# A nanobody interface on a Roadblock/LAMTOR2 domain

The surface covered by the nanobody comprised a helical face, neighboring strands and loops rich in charged and amide side chains. It belonged to a Roadblock/LAMTOR2 domain-containing protein from Erysiphaceae, of which the sequence below may be a single domain. All structures were modeled, and every outcome was a computed prediction rather than a measurement.

Target: MATTSNVSSIVTETMQRLSSKSSVIATIAIDRKTSTVLASSGQTGVFQFSKATTNAPAPNSSNESPPPTTSNITEFAVKIWDYVNNSLKMILDIDQEDDLKLLRVRTKKYELVIVPDNNYIFVVAHEIRP

Starting nanobody: QVQLVESGGGLVQAGGSLRLSCAASGFTIESPQSWWYRQAPGKEREWVAAIGGYNDDTWYADSVKGRFTISRDNAKNTVYLQMNSLKPEDTAVYYCNVRESRAGGPTKNYWGQGTQVTVSA

Structure prediction before any mutation:
């Protein structure tokens, strides 16, 4: 639960509605303009890079190592934000009167359902059933 | 409530210029995706230009490329259409369009009342 930011009730209600299926692992809300993470719920560790996020300096103490968890979800959010903007550009290049409503990205490990609107981008990770 | 107000239309001679404005109020976001359309009497409304909501990419109909420029002032929540080298066939009522979309919900279209542009030969 995001204790440091005042998340609007619209964000909270939308995240709950999008998370209603039992297959949902995690959800985040991203600010549509700034790419910052506004709220998150569930097992947000799934949004971390599985490549160990690092060739991490093993004993790190100060190899300028990035902040641990916060930077991982923040970096994920920026990548999603870029993907949404580039996808919108592609759609409008094809038909300038169109708009982007939803993206689904299925990988080996999960399915991401990305739902942008005017103010936010919501990302819902679903587990994949066999 | 969302409102869009166009202004800046008028009568101008061919070859002249006009700058249209679309002032938006009631939106909770800055820089929404915005479009300009136009409709001449007895014709279907046609798309003219678009500006992206988040990165200011622009798109133009072939008939206006190189002559019209769409732009935005985020501090004023206003989108502009600079129209140069105007031709009589540019005569139309010009409308701005903004779409409000919520995740999982319907998209609402908002239109202004339009502003008349008349280009005399």
């Amino acid at each position: 639960m995001a204790t440091t930011s005042n998340v609007s009730s619209i964000v909270t209600e939308t995240m709950q509605r999008l998370s209603s299926k039992s297959s949902v692992i995690a959800t985040i809300a991203i600010d549509r303009k700034t790419s910052t993470v506004l709220a998150s719920s569930g097992q947000t560790g799934v949004f971390q890079f599985s490549k160990a996020t690092t060739n991490a300096p093993a004993p790190n103490s100060s190899n300028e190592s990035p902040p641990p968890t916060t930077s991982n979800i923040t970096e994920f959010a920026v990548k999603i934000w870029d993907y949404v903007n580039n996808s919108l550009k592609m759609i409008l290049d094809i038909d300038q009167e169109d708009d982007l409503k939803l993206l689904r990205v299925r990988t080996k490990k999960y399915e991401l359902v990305i739902v942008p609107d005017n103010n936010y981008i919501f990302v819902v990770a679903h587990e994949i059933r066999p | 409530q969302v409102q869009l107000v166009e202004s800046g239309g008028g009568l101008v001679q061919a070859g002249g210029s006009l700058r249209l404005s679309c002032a938006a109020s009631g939106f909770t976001i800055e820089s929404p995706q915005s479009w300009w359309y136009r409709q001449a009497p007895g014709k279907e409304r046609e798309w003219v230009a678009a500006i992206g909501g988040y990165n200011d990419d622009t798109w133009y109909a072939d008939s206006v490329k190189g002559r019209f420029t769409i732009s935005r002032d985020n501090a004023k929540n206003t989108v502009y259409l600079q129209m140069n080298s105007l031709k009589p066939e540019d005569t139309a009522v010009y409308y701005c369009n903004v779409r409000e979309s919520r995740a999982g919900g319907p998209t609402k279209n908002y239109w202004g009342q339009g502003t008349q542009v008349t280009v005399s030969a």

Residues were numbered sequentially along each chain, without an antibody numbering scheme. Replacements were made only in the nanobody, and each variant was built from and compared with the running best.

## The three binding loops

The first variant, P32K/Y54F, had higher predicted affinity and became the running best. In CDR1, Pro32 had made no steady contact, whereas lysine lay against target Asn118. In CDR2, Tyr54 had rested on target Arg32, and phenylalanine also reached Leu88 and Asn118, perhaps because a ring without a hydroxyl suited the leucine. Nanobody Ser31 and Ser101 gained hydrogen bonds to target Asn118 and Asp99, respectively, while Ile29 left target Asn119. Neither replacement could be credited alone.

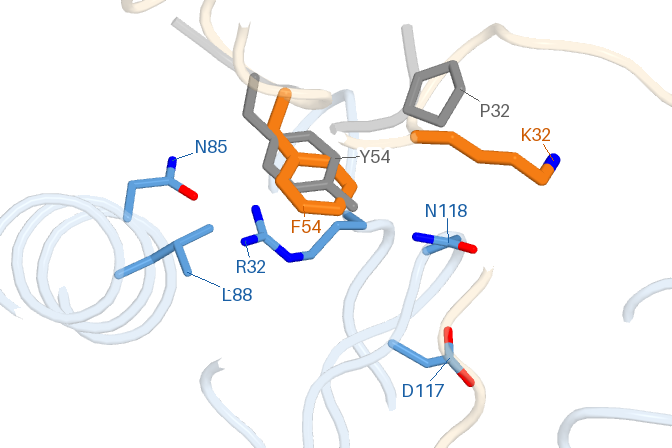
P32K/Y54F near target Arg32, Leu88 and Asn118, with old side chains in gray, new ones in orange and target residues in blue. Dashes in these pictures mark polar contacts in a single prediction; the text counts only contacts that most of the models share.

With R99K/A103W in CDR3, predicted binding was far weaker, and no reliable pose emerged. Nanobody Arg99 had formed a salt bridge with target Asp99 and hydrogen bonds to the backbone of Glu97 and Asp98. Nanobody Ala103 had fitted against target Val115, Asp117 and Phe122. Lysine may have lacked arginine's spread of hydrogen-bond donors, or tryptophan may have been too large.

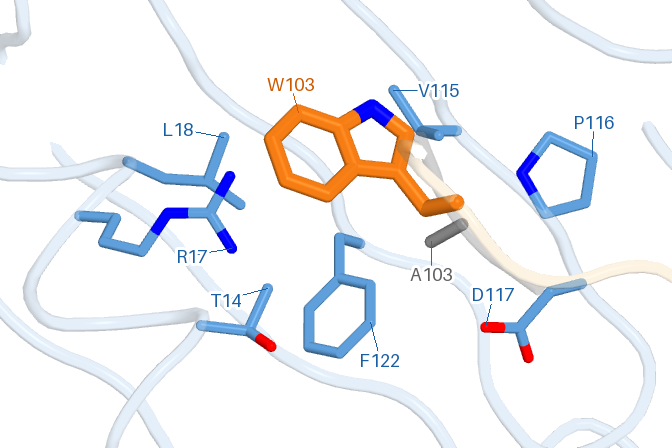
A103W beside target Val115, Asp117 and Phe122.

W59I in CDR2 lowered predicted affinity. The tryptophan had covered target Lys89 and Leu92 and hydrogen-bonded to Asp93, but isoleucine held no lasting contact. Nearby contacts with target Gln96 and Glu97 also rearranged. Hydrophobicity alone seemed insufficient without the indole's reach and ring NH.

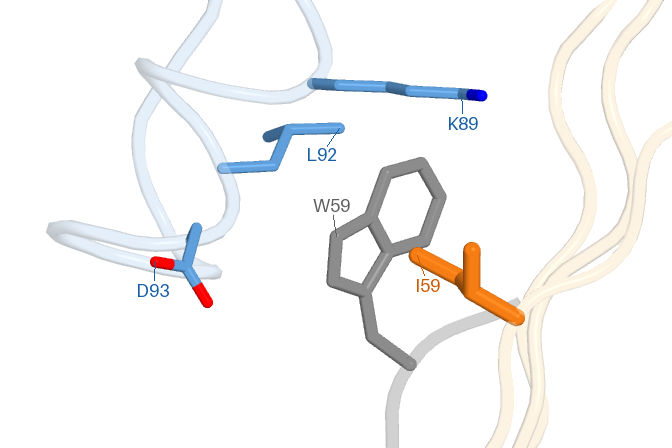
W59I opposite target Lys89, Leu92 and Asp93.

Predicted affinity rose with T107N in CDR3, and this variant became the running best. Like threonine, asparagine hydrogen-bonded to target Asp99 and Lys101, while nanobody Ser101 lost its bond to that lysine. The amide may have met the oppositely charged pair with better geometry, although the contacts alone did not explain the gain.

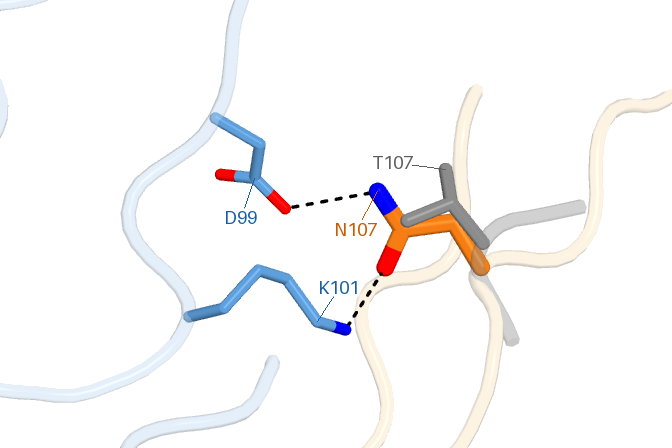
T107N with target Asp99 and Lys101.

Q33Y in CDR1 made predicted binding much weaker. Glutamine had only grazed target Leu92, whereas tyrosine lay against both Leu88 and Leu92. The added contact did not account for the loss, though the ring may have been awkward to accommodate.

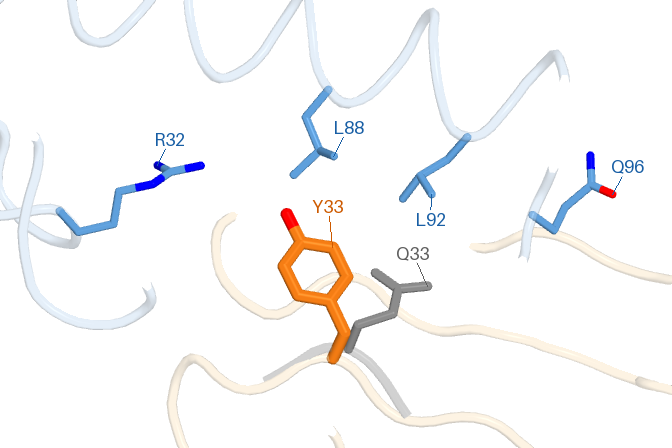
Q33Y near target Leu88 and Leu92.

## The loops around target Asp99 and Asn118

Predicted affinity fell sharply for S101G/N107Y, which could not be placed with confidence. Nanobody Ser101 had hydrogen-bonded to target Asp99, rested on Asp117 and bonded through its backbone to Asn118. Glycine removed the hydroxyl and probably loosened CDR3, while tyrosine put a bulky ring where nanobody Asn107 had linked target Asp99 and Lys101. Either could have been responsible.

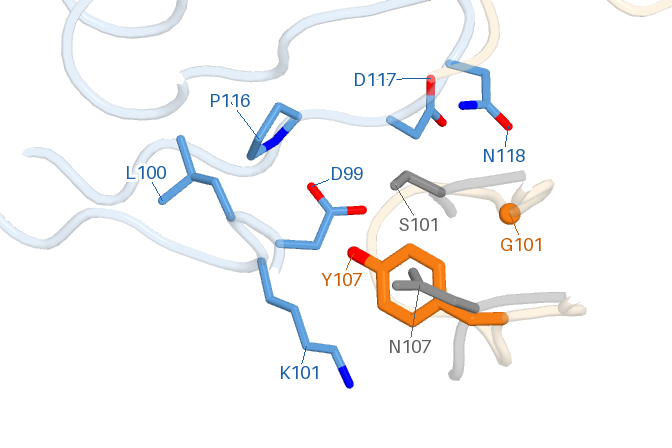
S101G/N107Y near target Asp99, Lys101, Asp117 and Asn118.

S31D/S101D also gave far lower predicted affinity and an uncertain pose. Both serines had used their backbones to bond to target Asn118. An aspartate at nanobody position 101 would have faced target Asp99 and Asp117, making charge repulsion plausible, though the CDR1 replacement could have contributed.

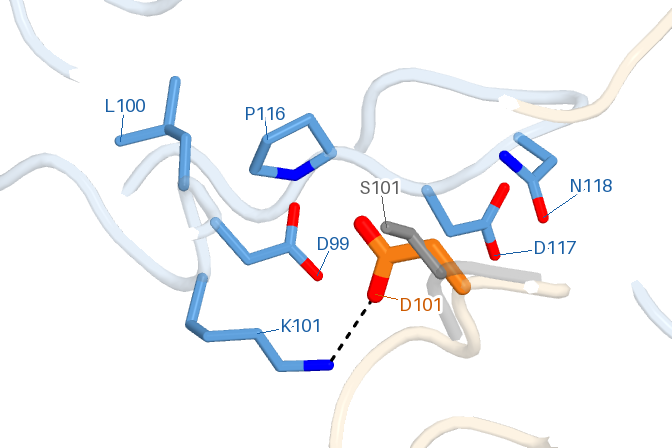
S101D among target Asp99, Asp117 and Asn118.

R102K in CDR3 left predicted affinity essentially unchanged, and the running best kept arginine. Both residues hydrogen-bonded to target Lys101 through their backbone, which probably made the choice between these basic side chains unimportant.

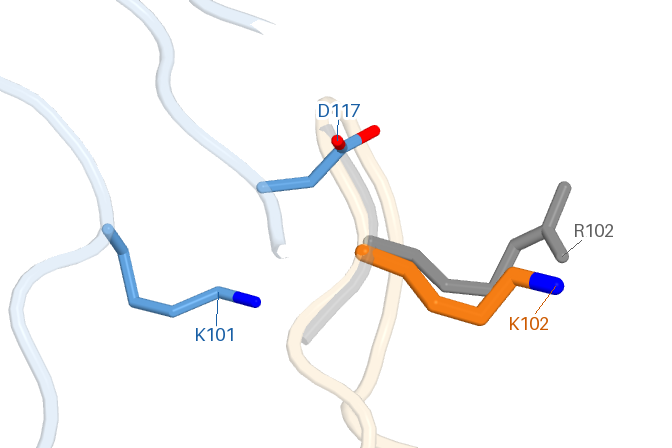
R102K beside target Lys101 and Asp117.

For R99W/N107A, predicted binding was much weaker, with no dependable pose. Tryptophan could not reproduce nanobody Arg99's salt bridge, and alanine could not supply Asn107's side-chain hydrogen bonds. The pair thus removed polar partners of target Asp99 at both positions, and their separate costs remained unknown.

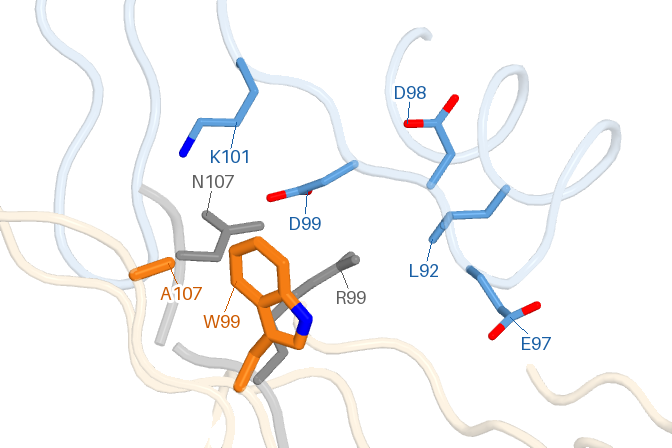
R99W/N107A laid onto the earlier design's pose, near target Glu97, Asp98, Asp99 and Lys101.

W35E, at the end of CDR1, brought a large fall in predicted affinity and left the binding mode unresolved. Tryptophan had donated a hydrogen bond to the backbone of target Gln96 and leaned on Glu97. Glutamate offered neither the donor nor the flat surface, and was probably repelled by this acidic loop.

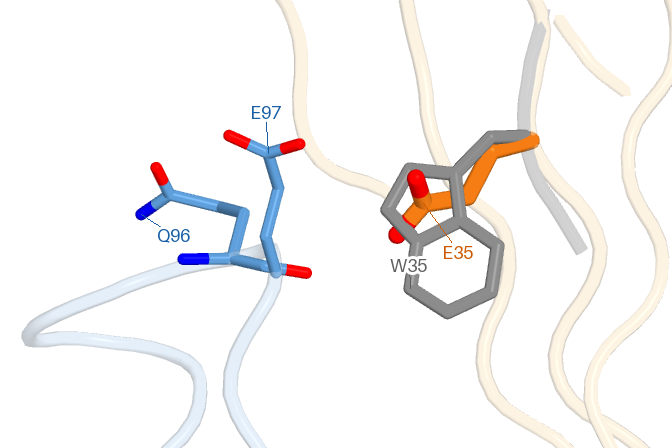
W35E laid onto the earlier design's pose, beside target Gln96 and Glu97.

The S31A/S101K variant had lower predicted affinity. Both positions kept their backbone bonds to target Asn118, and the new lysine formed a salt bridge with target Asp99, touched Pro116 and bonded to the backbone of Leu100. However, nanobody Arg102 lost its bond to target Lys101, as Ala103 gained one to target Arg17. The longer side chain may have shifted CDR3 unfavorably, but its effect was not separated from that of S31A.

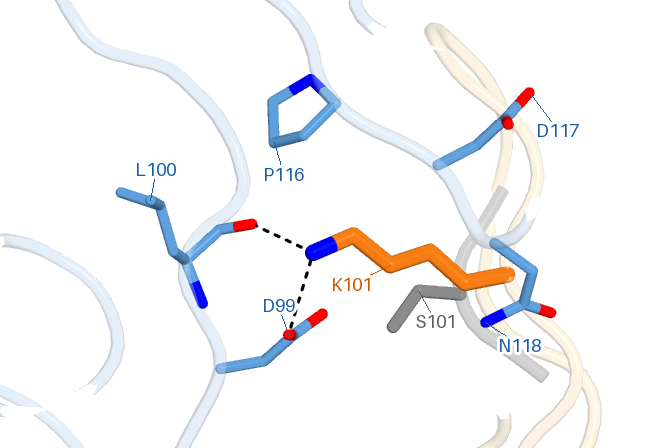
S101K near target Asp99, Leu100, Pro116 and Asn118.

Predicted binding was weaker with N107H. Histidine kept the hydrogen bond to target Asp99 but merely rested against Lys101, to which asparagine had also bonded. This suggested that the position was best served by a compact side chain able to donate and accept at once.

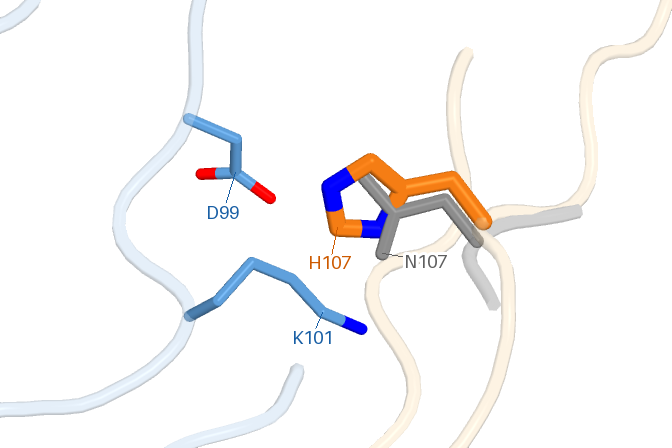
N107H with target Asp99 and Lys101.

## The target helices and adjoining surface

With Q33I, predicted affinity fell. Isoleucine, like glutamine, scarcely reached target Leu92, and nanobody Glu30 gained contact with target Lys33. These contacts left the decline unexplained, but greater hydrophobicity had brought no closer fit to the leucine.

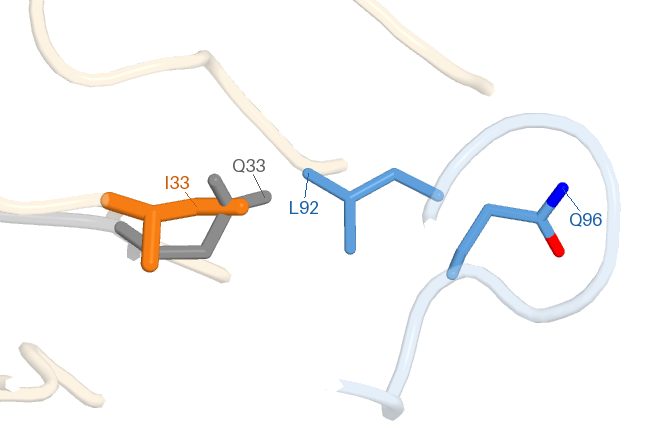
Q33I near target Leu92 and Gln96.

N55S/G104F gave higher predicted affinity and was carried forward as the running best. Position 55 in CDR2 had no persistent target contact before or after. In CDR3, Gly104 had only brushed target Val115, whereas phenylalanine lay against Thr14, Leu18, Val115 and Phe122, a largely nonpolar patch between helix and strands. Nanobody Gln33 and Ala50 also settled against target Leu92 and Gln96, respectively. Burial of the ring was the likelier explanation, although it was never tested alone.

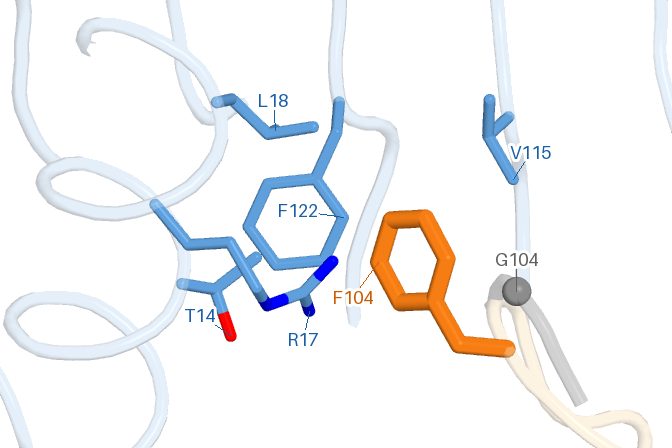
G104F among target Thr14, Leu18, Val115 and Phe122.

On this new background, Q33Y weakened predicted binding. Tyrosine exchanged glutamine's contact with target Leu92 for one with Leu88. Nanobody Trp35 no longer rested on target Gln96 and Glu97, and Ala50 also left Gln96, suggesting that the ring had displaced neighboring parts of the interface.

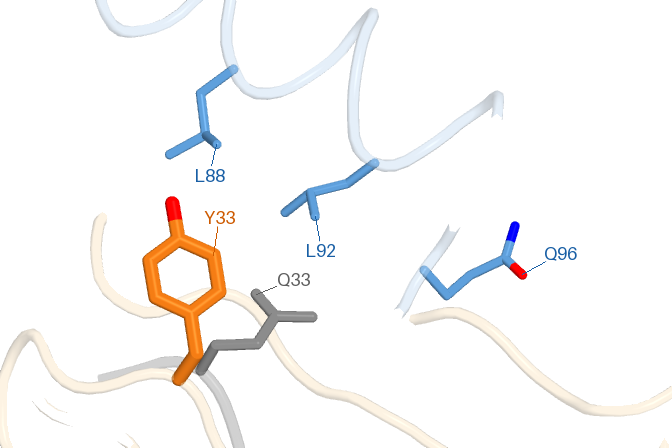
Q33Y near target Leu88, Leu92 and Gln96.

Predicted affinity was far lower with R99F. Phenylalanine still touched target Asp99 but lacked arginine's salt bridge and its bonds to the backbone of Glu97 and Asp98. Nanobody Trp35 and Ala50 lost contact with target Gln96, and Gly105 lost its bond to target Lys101. This single replacement pointed to arginine as an anchor, consistent with the paired variants that had removed it.

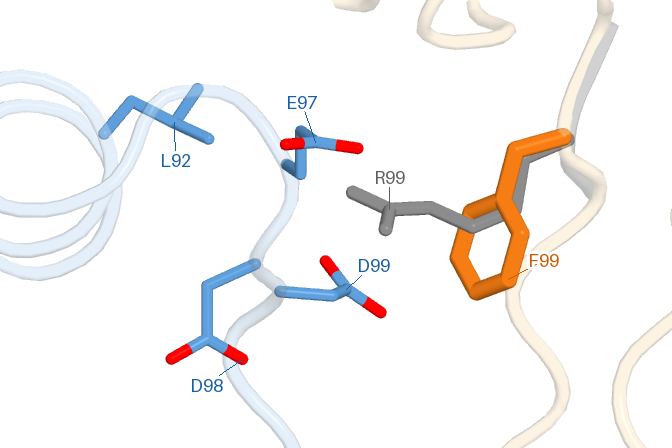
R99F beside target Glu97, Asp98 and Asp99.

## The assembled interface

The best design overall carried P32K/Y54F/N55S/G104F/T107N. Its predicted binding was far stronger than that of the starting nanobody, and its interface was modeled with confidence.

Final nanobody: QVQLVESGGGLVQAGGSLRLSCAASGFTIESKQSWWYRQAPGKEREWVAAIGGFSDDTWYADSVKGRFTISRDNAKNTVYLQMNSLKPEDTAVYYCNVRESRAFGPNKNYWGQGTQVTVSA

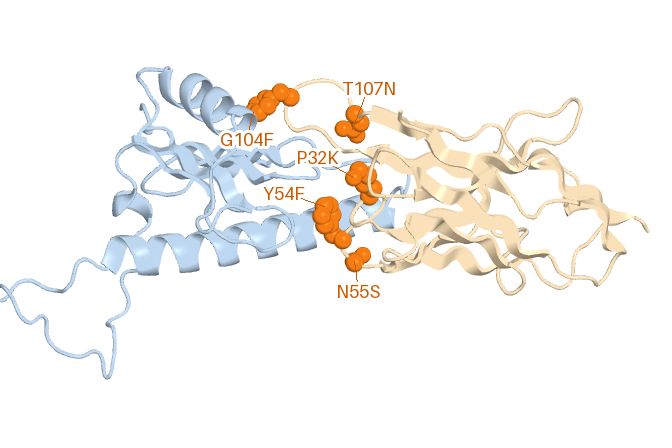
The whole final complex, with the target in pale blue, the nanobody in pale orange and side chains that differ from the start as orange spheres.

The predictions favored a precise polar fit to the target loop from Gln96 to Lys101. On the nanobody, this meant arginine at 99 for the acidic residues and their backbone, asparagine at 107 between target Asp99 and Lys101, and a small serine at 101, with its backbone paired to target Asn118. Position 102 accepted either arginine or lysine.

Around this center, the models favored aromatic side chains at particular sites. Nanobody Trp35 covered target Gln96 and Glu97, and Trp59 covered Leu92 and Gln96. Phe54 lay near target Leu88, and Phe104, beside the small Ala103, occupied the patch around target Leu18, Val115 and Phe122. Both phenylalanines, however, were supported only by paired replacements.

The predictions argued against removing nanobody Arg99 or either interface tryptophan tested, placing acidic side chains opposite the target's acidic loops, and putting rings at 107 or tyrosine or isoleucine at 33. Added contacts were not enough in themselves, and the favored variants were those that largely preserved the polar network around target Asp99.